Scientist: Which surface of the target does the binder cover?

Colleague: A patch of helices and loops on a bacterial PIN domain-containing protein, mixing aromatic, aliphatic and charged side chains. The binder is a 66-residue minibinder. All structures and binding changes here are computed by a model, not measured.

Scientist: The target sequence is: MILVDTNIIIDFWKQPSEKYKKVFMNEDIAICGIVIAELIHGAKTEKEIKKIIEALDCFTFLNISEKDWFEIGKLLNKLKNKGLNFPFQDGVLSYLAIKNNFAIWTNDKHFDLIQKNIQKLKIYKID

The starting binder is: SMDTTGYNFKFPWLDPNGDLVDLWTDKDFTAFKYLSPDDGEIYVVPPTDELIKKGKEARDRFLDFQ

Folding the sequences together gives this model.
């Protein structure tokens, strides 16, 4: 299963491509609360918020429990002790991907550096 | 709405009490699974023609968002 980064969805909605469309149609896709929150934060109207929520109903949704927040904090602390400071949202996505053995679909180079330090992290490469 | 396990398909990320749950499906919408926060049990809703149709309609809204 593929855990998708917010910017992949934003880029697809701005400029739909057949390559991205094939992935969304042919792969099992998951999102988490970070992705939902970021998409809603970028919305301009309540009507757009409703449209976003209704468009996301087709995906697996990964909830974040109290235990998960504790483990995300530990993950980010471990990376910091290696001299690596990542945005909090990158830690959330990385943790969820590792926990569920999913591949992250993203264009963000931060995840390549995280993977170098946490080899269990899988990155989905289109093509 | 589907009431086979107390599941309300009106908003598939919510249990009957309105709490967010992990909701798992697949590209063909062959099943829906959620972990209830109330009792910690995994509930499976087998596919019906209505559930598959709702899943496909949601994907169409995603693909045709603009």
């Amino acid at each position: 299963m593929i855990l998708v980064d917010t910017n992949i969805i934003i880029d697809f909605w701005k400029q739909p491509s057949e390559k991205y469309k094939k992935v969304f149609m042919n792969e099992d896709i998951a999102i988490c609360g970070i992705v939902i929150a970021e998409l809603i934060h970028g919305a301009k109207t309540e009507k757009e918020i409703k449209k976003i929520i209704e468009a996301l109903d087709c995906f697996t949704f990964l909830n974040i429990s109290e235990k998960d927040w504790f483990e995300i904090g530990k993950l980010l602390n471990k990376l910091k002790n290696k001299g690596l400071n990542f945005p909090f949202q990158d830690g959330v996505l990385s943790y969820l991907a590792i926990k569920n053995n999913f591949a992250i679909w993203t264009n963000d180079k931060h995840f390549d550096l995280i993977q170098k330090n946490i080899q269990k992290l899988k990155i989905y490469k289109i093509d | 709405s589907m009431d086979t396990t107390g599941y309300n398909f009106k908003f598939p990320w919510l249990d009957p009490n309105g709490d967010l749950v992990d909701l798992w499906t697949d590209k063909d919408f062959t099943a829906f699974k959620y972990l209830s926060p109330d009792d910690g049990e995994i509930y499976v809703v087998p596919p019906t023609d209505e559930l598959i149709k709702k899943g496909k309609e949601a994907r169409d809204r995603f693909l045709d968002f603009q």

What happens with binder Asp22 to Leu?

Colleague: Computed binding goes down sharply. Asp22, on the second strand, lies against target Asn63 and hydrogen-bonds to its backbone. Leucine's side chain cannot make that bond, which may explain the drop, though the candidate has no reliable pose.

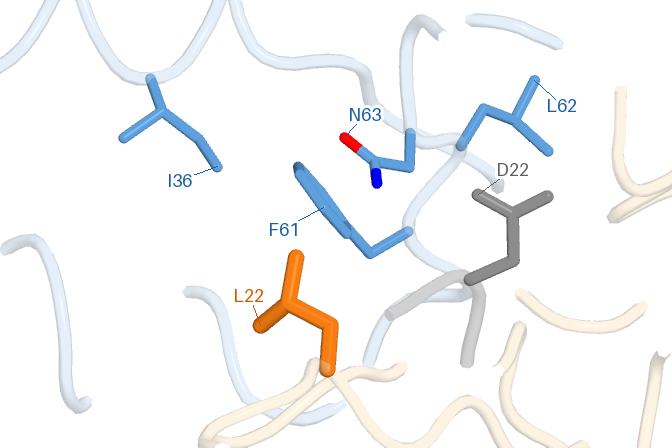
Asp22 to Leu overlaid on the earlier pose, with the old side chain gray, the new one orange and target Ile36, Phe61, Leu62 and Asn63 blue. Each close-up shows one of several predicted models, with close polar atoms joined by dashes; the text follows the consensus of the predictions, so the two can differ.

Scientist: And Asp22 to Val with Arg59 to Asp?

Colleague: That ranks far worse, and its placement is uncertain. Valine also lacks the hydrogen-bonding group, while the helix loses the arginine that rests on target Cys58. Either substitution could be responsible.

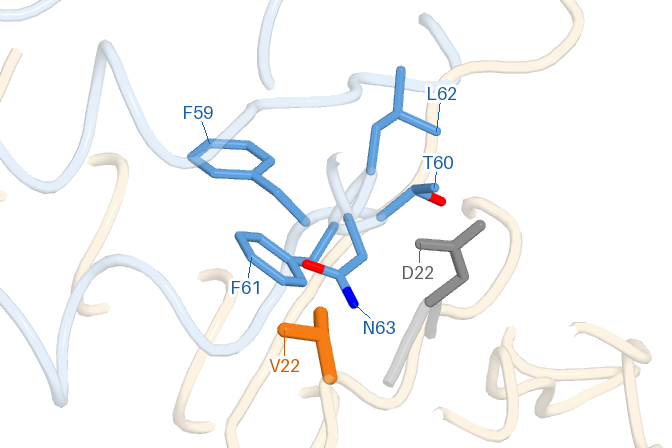
Asp22 to Val overlaid on the earlier pose, beside target Phe59 through Asn63.

Scientist: What about Phe62 to Ala?

Colleague: Computed binding goes down steeply. From the binder's helix, Phe62 nestles among target Ile9, Phe12, Trp13, Phe24, Ala55, Leu56 and Phe59. No dependable pose emerges for alanine, whose methyl group presumably leaves this hydrophobic pocket mostly empty.

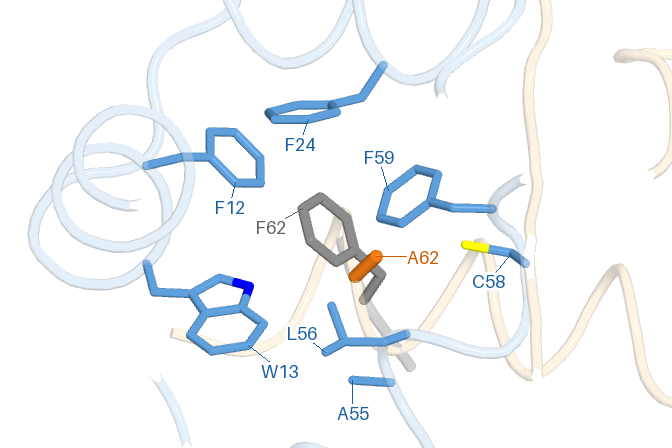
Phe62 to Ala overlaid on the earlier pose, among target Phe12, Trp13, Phe24 and Phe59.

Scientist: Ala58 to Pro?

Colleague: It ranks far worse, with no trustworthy pose. Ala58 sits against target Asp57 and Cys58. Proline lacks the backbone NH that a helix uses, so it probably distorts the helix carrying binder Phe62.

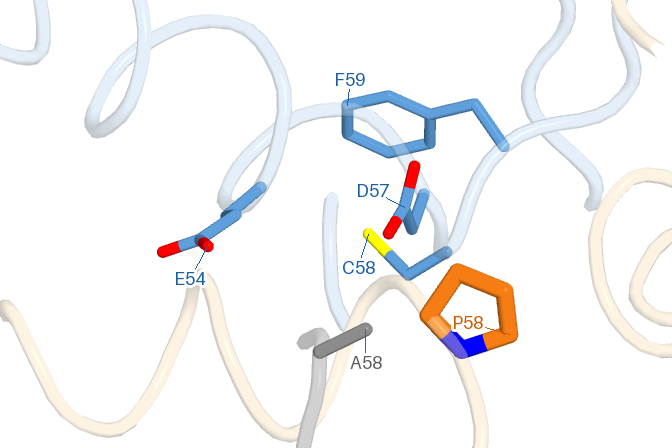
Ala58 to Pro overlaid on the earlier pose, near target Glu54, Asp57, Cys58 and Phe59.

Scientist: How does Arg61 to Ile fare?

Colleague: Computed binding goes up greatly, making this the running best. Isoleucine keeps this helix position against target Glu54 and Ala55 but drops arginine's hydrogen bond to the Glu54 backbone. The pose shifts: binder Gly6 and Asn8 gain hydrogen bonds to target Asp28, and Asn8 also bonds to the Glu27 backbone. Binder Trp24, Thr25 and Lys27 lose contacts with target Phe102, Thr60 and Glu27, respectively. The gain may owe more to this repositioning than to isoleucine's own contacts.

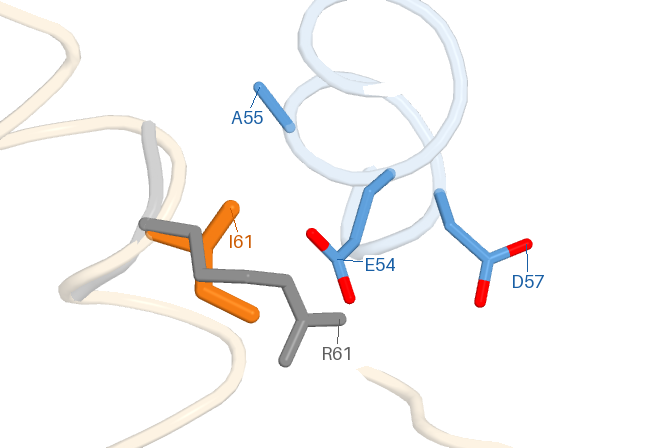
Arg61 to Ile beside target Glu54, Ala55 and Asp57.

Scientist: With Ile61 in place, what does Lys53 to Arg do?

Colleague: Computed binding is essentially unchanged. Neither side chain at this helix position touches the target consistently, and Lys53 stays.

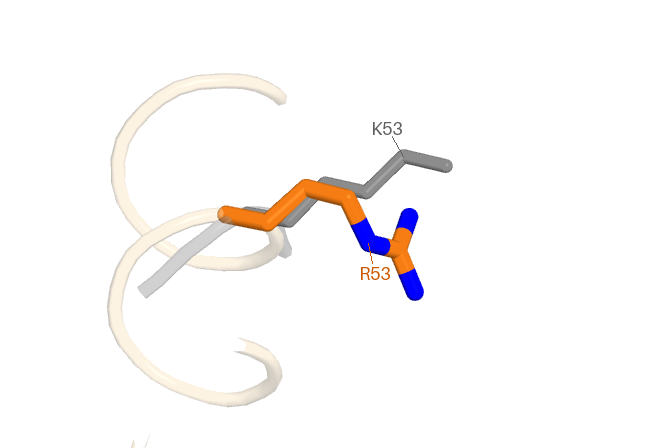
Lys53 to Arg, with no target residue close enough to draw.

Scientist: Phe9 to His together with Gln66 to Tyr?

Colleague: The pair ranks worse. Phe9, on the first strand, lies against target Met25, Cys58 and Phe59. Histidine loses Phe59 but hydrogen-bonds to the target's Phe24 backbone. At the binder's tail, tyrosine touches target Trp13 and Lys14 but gives up glutamine's bond to the Trp13 backbone. Binder Asn8 also trades its bond to target Asp28 for one to the Met25 backbone. Poorer hydrophobic packing is a plausible cost, but neither substitution is isolated.

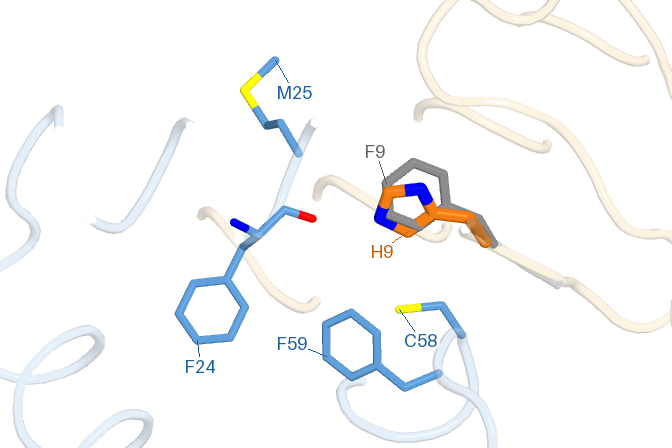
Phe9 to His among target Phe24, Met25, Cys58 and Phe59.

Scientist: What of Asn8 to Ala with Trp24 to His?

Colleague: Computed binding goes far down, and the model cannot place the binder with confidence. Alanine cannot reproduce Asn8's hydrogen bonds to target Glu27 and Asp28, and histidine offers less surface than the tryptophan lying on target Thr60. Both could matter.

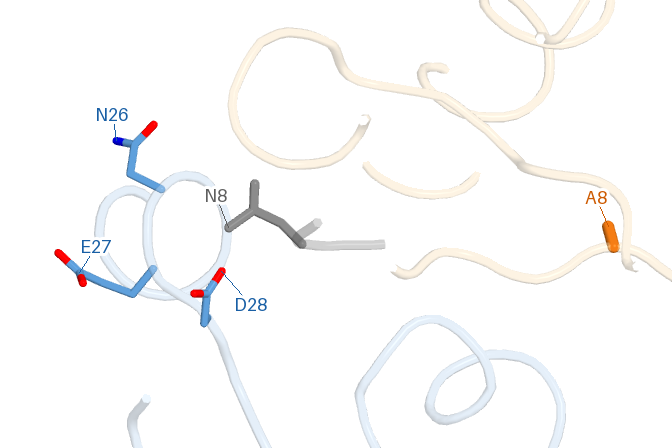
Asn8 to Ala overlaid on the earlier pose, near target Asn26, Glu27 and Asp28.

Scientist: Ile61 to Leu?

Colleague: It ranks about level, so Ile61 stays. Leucine keeps target Glu54 and loses Ala55, suggesting that this contact with Ala55 contributes little.

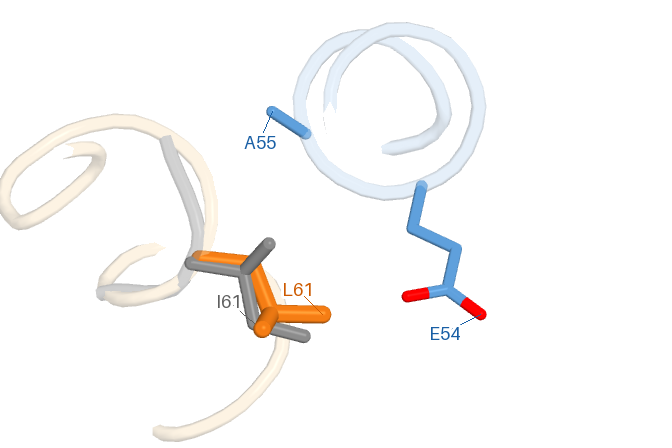
Ile61 to Leu beside target Glu54 and Ala55.

Scientist: And Gly6 to Ala plus Gln66 to Asn?

Colleague: This candidate ranks worse. Gly6, in a loop, bonds through its backbone to target Asp28, which alanine only grazes. The shorter Asn66 keeps the bond to the target's Trp13 backbone but no longer rests against that residue. Either loss might account for the result.

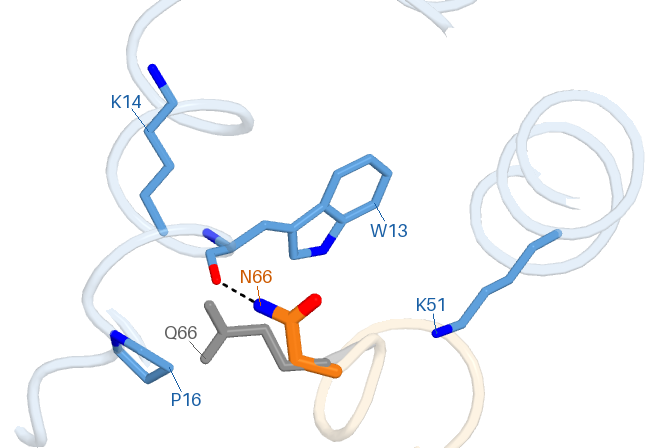
Gln66 to Asn near target Trp13, Lys14, Pro16 and Lys51.

Scientist: What does Trp24 to Tyr give?

Colleague: Computed binding goes up, and Tyr24 joins Ile61 in the running best. On the second strand, tyrosine only brushes target Thr60, where tryptophan makes fuller contact, while binder Lys10 gains contact with target Phe59. The smaller ring may let the first strand settle more favorably.

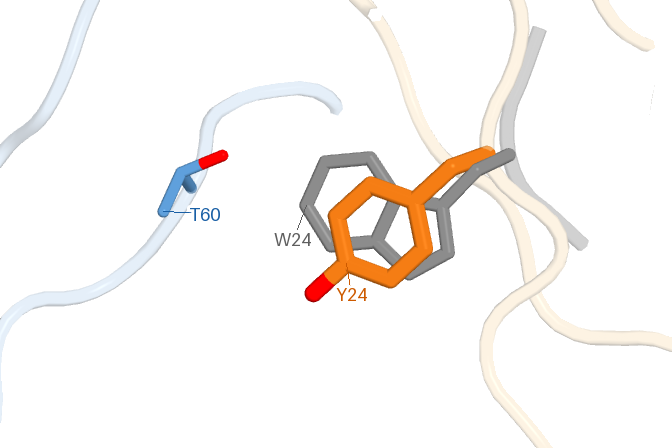
Trp24 to Tyr beside target Thr60.

Scientist: Then Tyr24 to Phe?

Colleague: It ranks far worse. Without the hydroxyl, the ring has no lasting target contact, and binder Lys10 trades packing against target Phe59 for Asp57. Tyrosine and tryptophan both offer a polar group, which might help position the strands, but the contacts do not explain so large a drop.

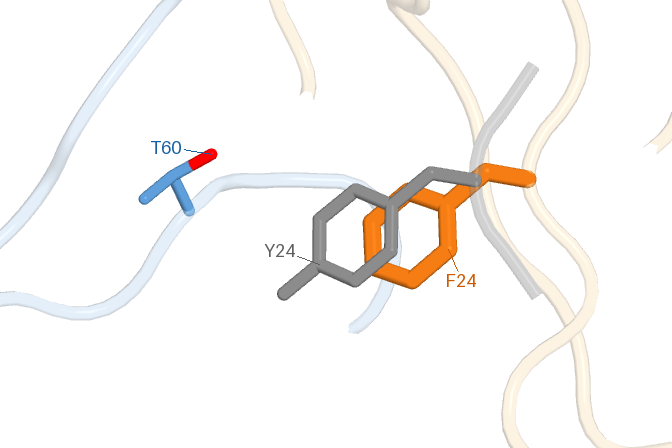
Tyr24 to Phe beside target Thr60.

Scientist: How about Ile42 to Thr with Ile61 to Arg?

Colleague: This ranks better, and both are carried into the running best. Position 42, on the fourth strand, has no persistent target contact before or after. The restored Arg61 only skims target Glu54 and Ala55, where isoleucine sits more closely. These contacts do not explain the gain, and neither substitution can take the credit alone.

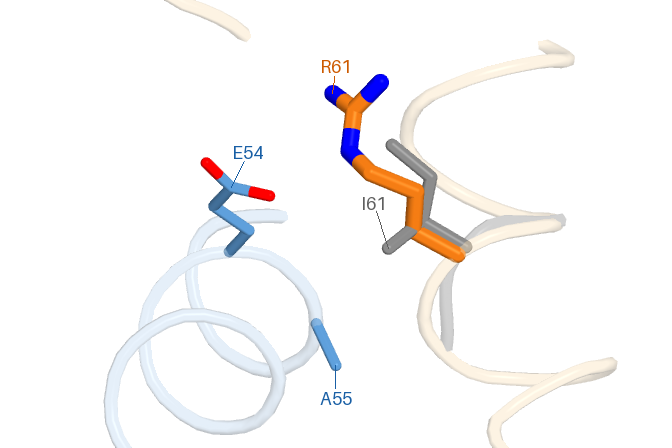
Ile61 to Arg beside target Glu54 and Ala55.

Scientist: Lys10 to Ile?

Colleague: Computed binding goes down. Lys10 forms a salt bridge with target Asp57, bonds to its backbone, and lies along Cys58 and Phe59. Isoleucine retains the packing and backbone-to-backbone bond with Cys58, but exchanges Phe59 for Thr60 and loses both links to Asp57. That apparently outweighs relief of a close approach between the negative charges of binder Asp22 and target Asp57.

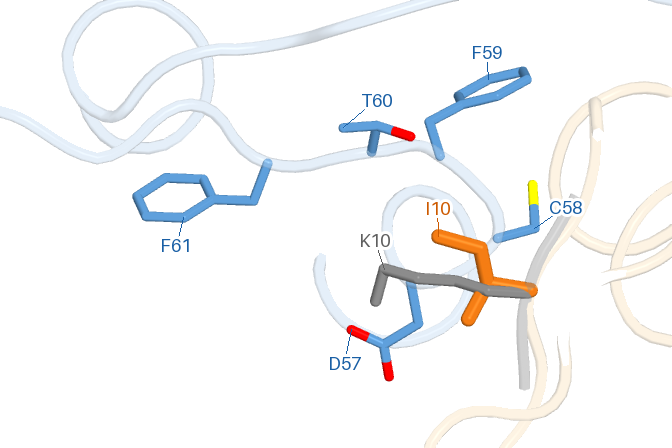
Lys10 to Ile alongside target Asp57 through Phe61.

Scientist: Tyr7 to Phe combined with Phe9 to Leu?

Colleague: The combination ranks far worse. In the loop, Tyr7 lightly touches target Asp28 and Thr60, and phenylalanine keeps only Asp28. Leu9 holds target Cys58 but loses Met25 and Phe59, while binder Asn8 moves a hydrogen bond from the target's Asn26 backbone to that of Met25. Reduced packing at position 9 may contribute, although the two effects cannot be separated.

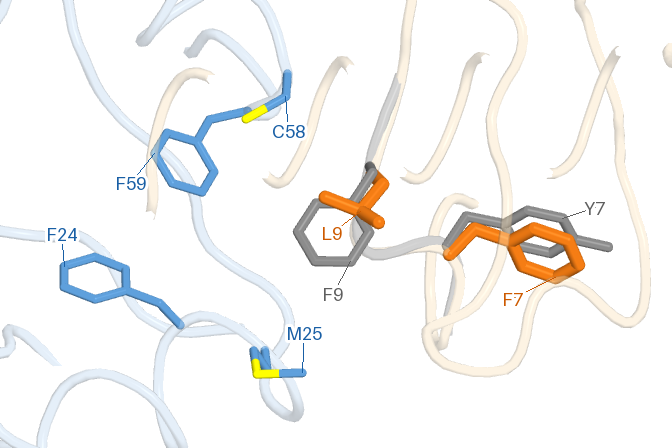
Phe9 to Leu and Tyr7 to Phe, with target Phe24, Met25, Cys58 and Phe59.

Scientist: What follows from Lys10 to Gly with Phe62 to Trp?

Colleague: Computed binding goes down heavily, leaving no reliable pose. Glycine removes the salt bridge to target Asp57 and may loosen the strand, while tryptophan may be too bulky for the pocket Phe62 occupies. The cause could be either or both.

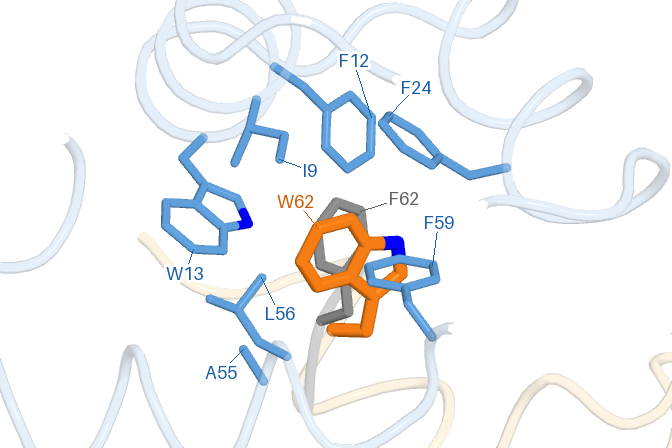
Phe62 to Trp among target Ile9, Phe12, Trp13, Phe24, Ala55, Leu56 and Phe59.

Scientist: Asp60 to Asn?

Colleague: The ranking hardly moves, and Asp60 stays. Neither residue makes steady contact from this helix position, so its charge seems to matter little.

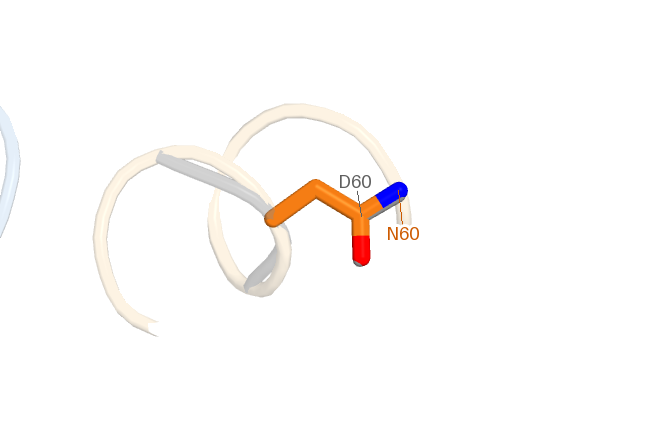
Asp60 to Asn, with no target residue near enough to show.

Scientist: And Leu63 to Glu?

Colleague: That ranks far worse, with no dependable placement. Leu63 reaches from the helix to target Phe12, Lys21 and Met25. Glutamate could in principle pair with the lysine, but burying a charge against the other two is probably costly.

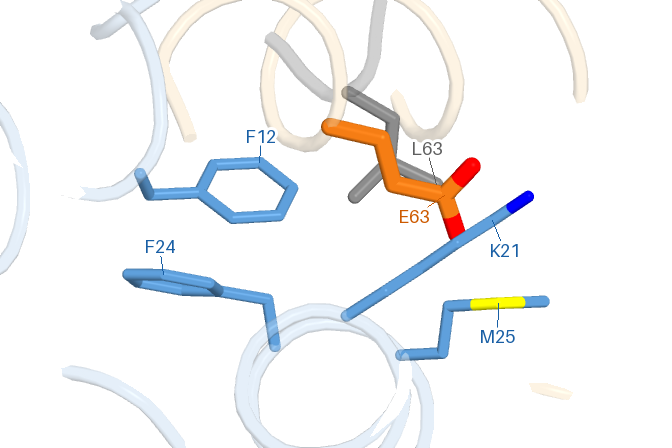
Leu63 to Glu overlaid on the earlier pose, near target Phe12, Lys21, Phe24 and Met25.

Scientist: Which design is best overall?

Colleague: The one carrying Trp24 to Tyr and Ile42 to Thr, with position 61 back to arginine. It ranks far better than the start, and its interface is predicted with confidence. Neither changed residue is a steady contact in it, so their effect may be indirect.

Its sequence is: SMDTTGYNFKFPWLDPNGDLVDLYTDKDFTAFKYLSPDDGETYVVPPTDELIKKGKEARDRFLDFQ

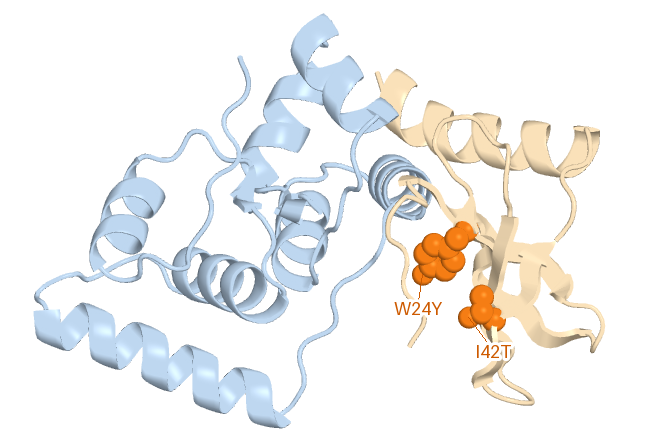
The whole final complex, with the target pale blue, the binder pale orange, and binder Tyr24 and Thr42 as orange spheres.

Scientist: So what does this target want from a binder?

Colleague: The predictions favor a hydrophobic cluster near the binder's C-terminus: Phe62 in the aromatic pocket, Leu63 against target Phe12 and Met25, and Phe65, never varied here, against target Trp13 and Ile52. They also favor a first strand with aromatic Phe9 on target Met25, Cys58 and Phe59, and positive Lys10 opposite target Asp57. Binder Gly6, Asn8 and Gln66 add hydrogen bonds, though the evidence for these and Phe9 comes from paired substitutions. Tyrosine is the preferred residue of those tried at binder position 24, while 53, 60 and 61 tolerate conservative changes.

The predictions argue against shrinking Phe62 to alanine, putting a negative charge at 63, placing proline at 58, or removing Lys10's charge or Tyr24's hydroxyl. They also disfavor a hydrophobic replacement for Asp22, at least in the starting pose.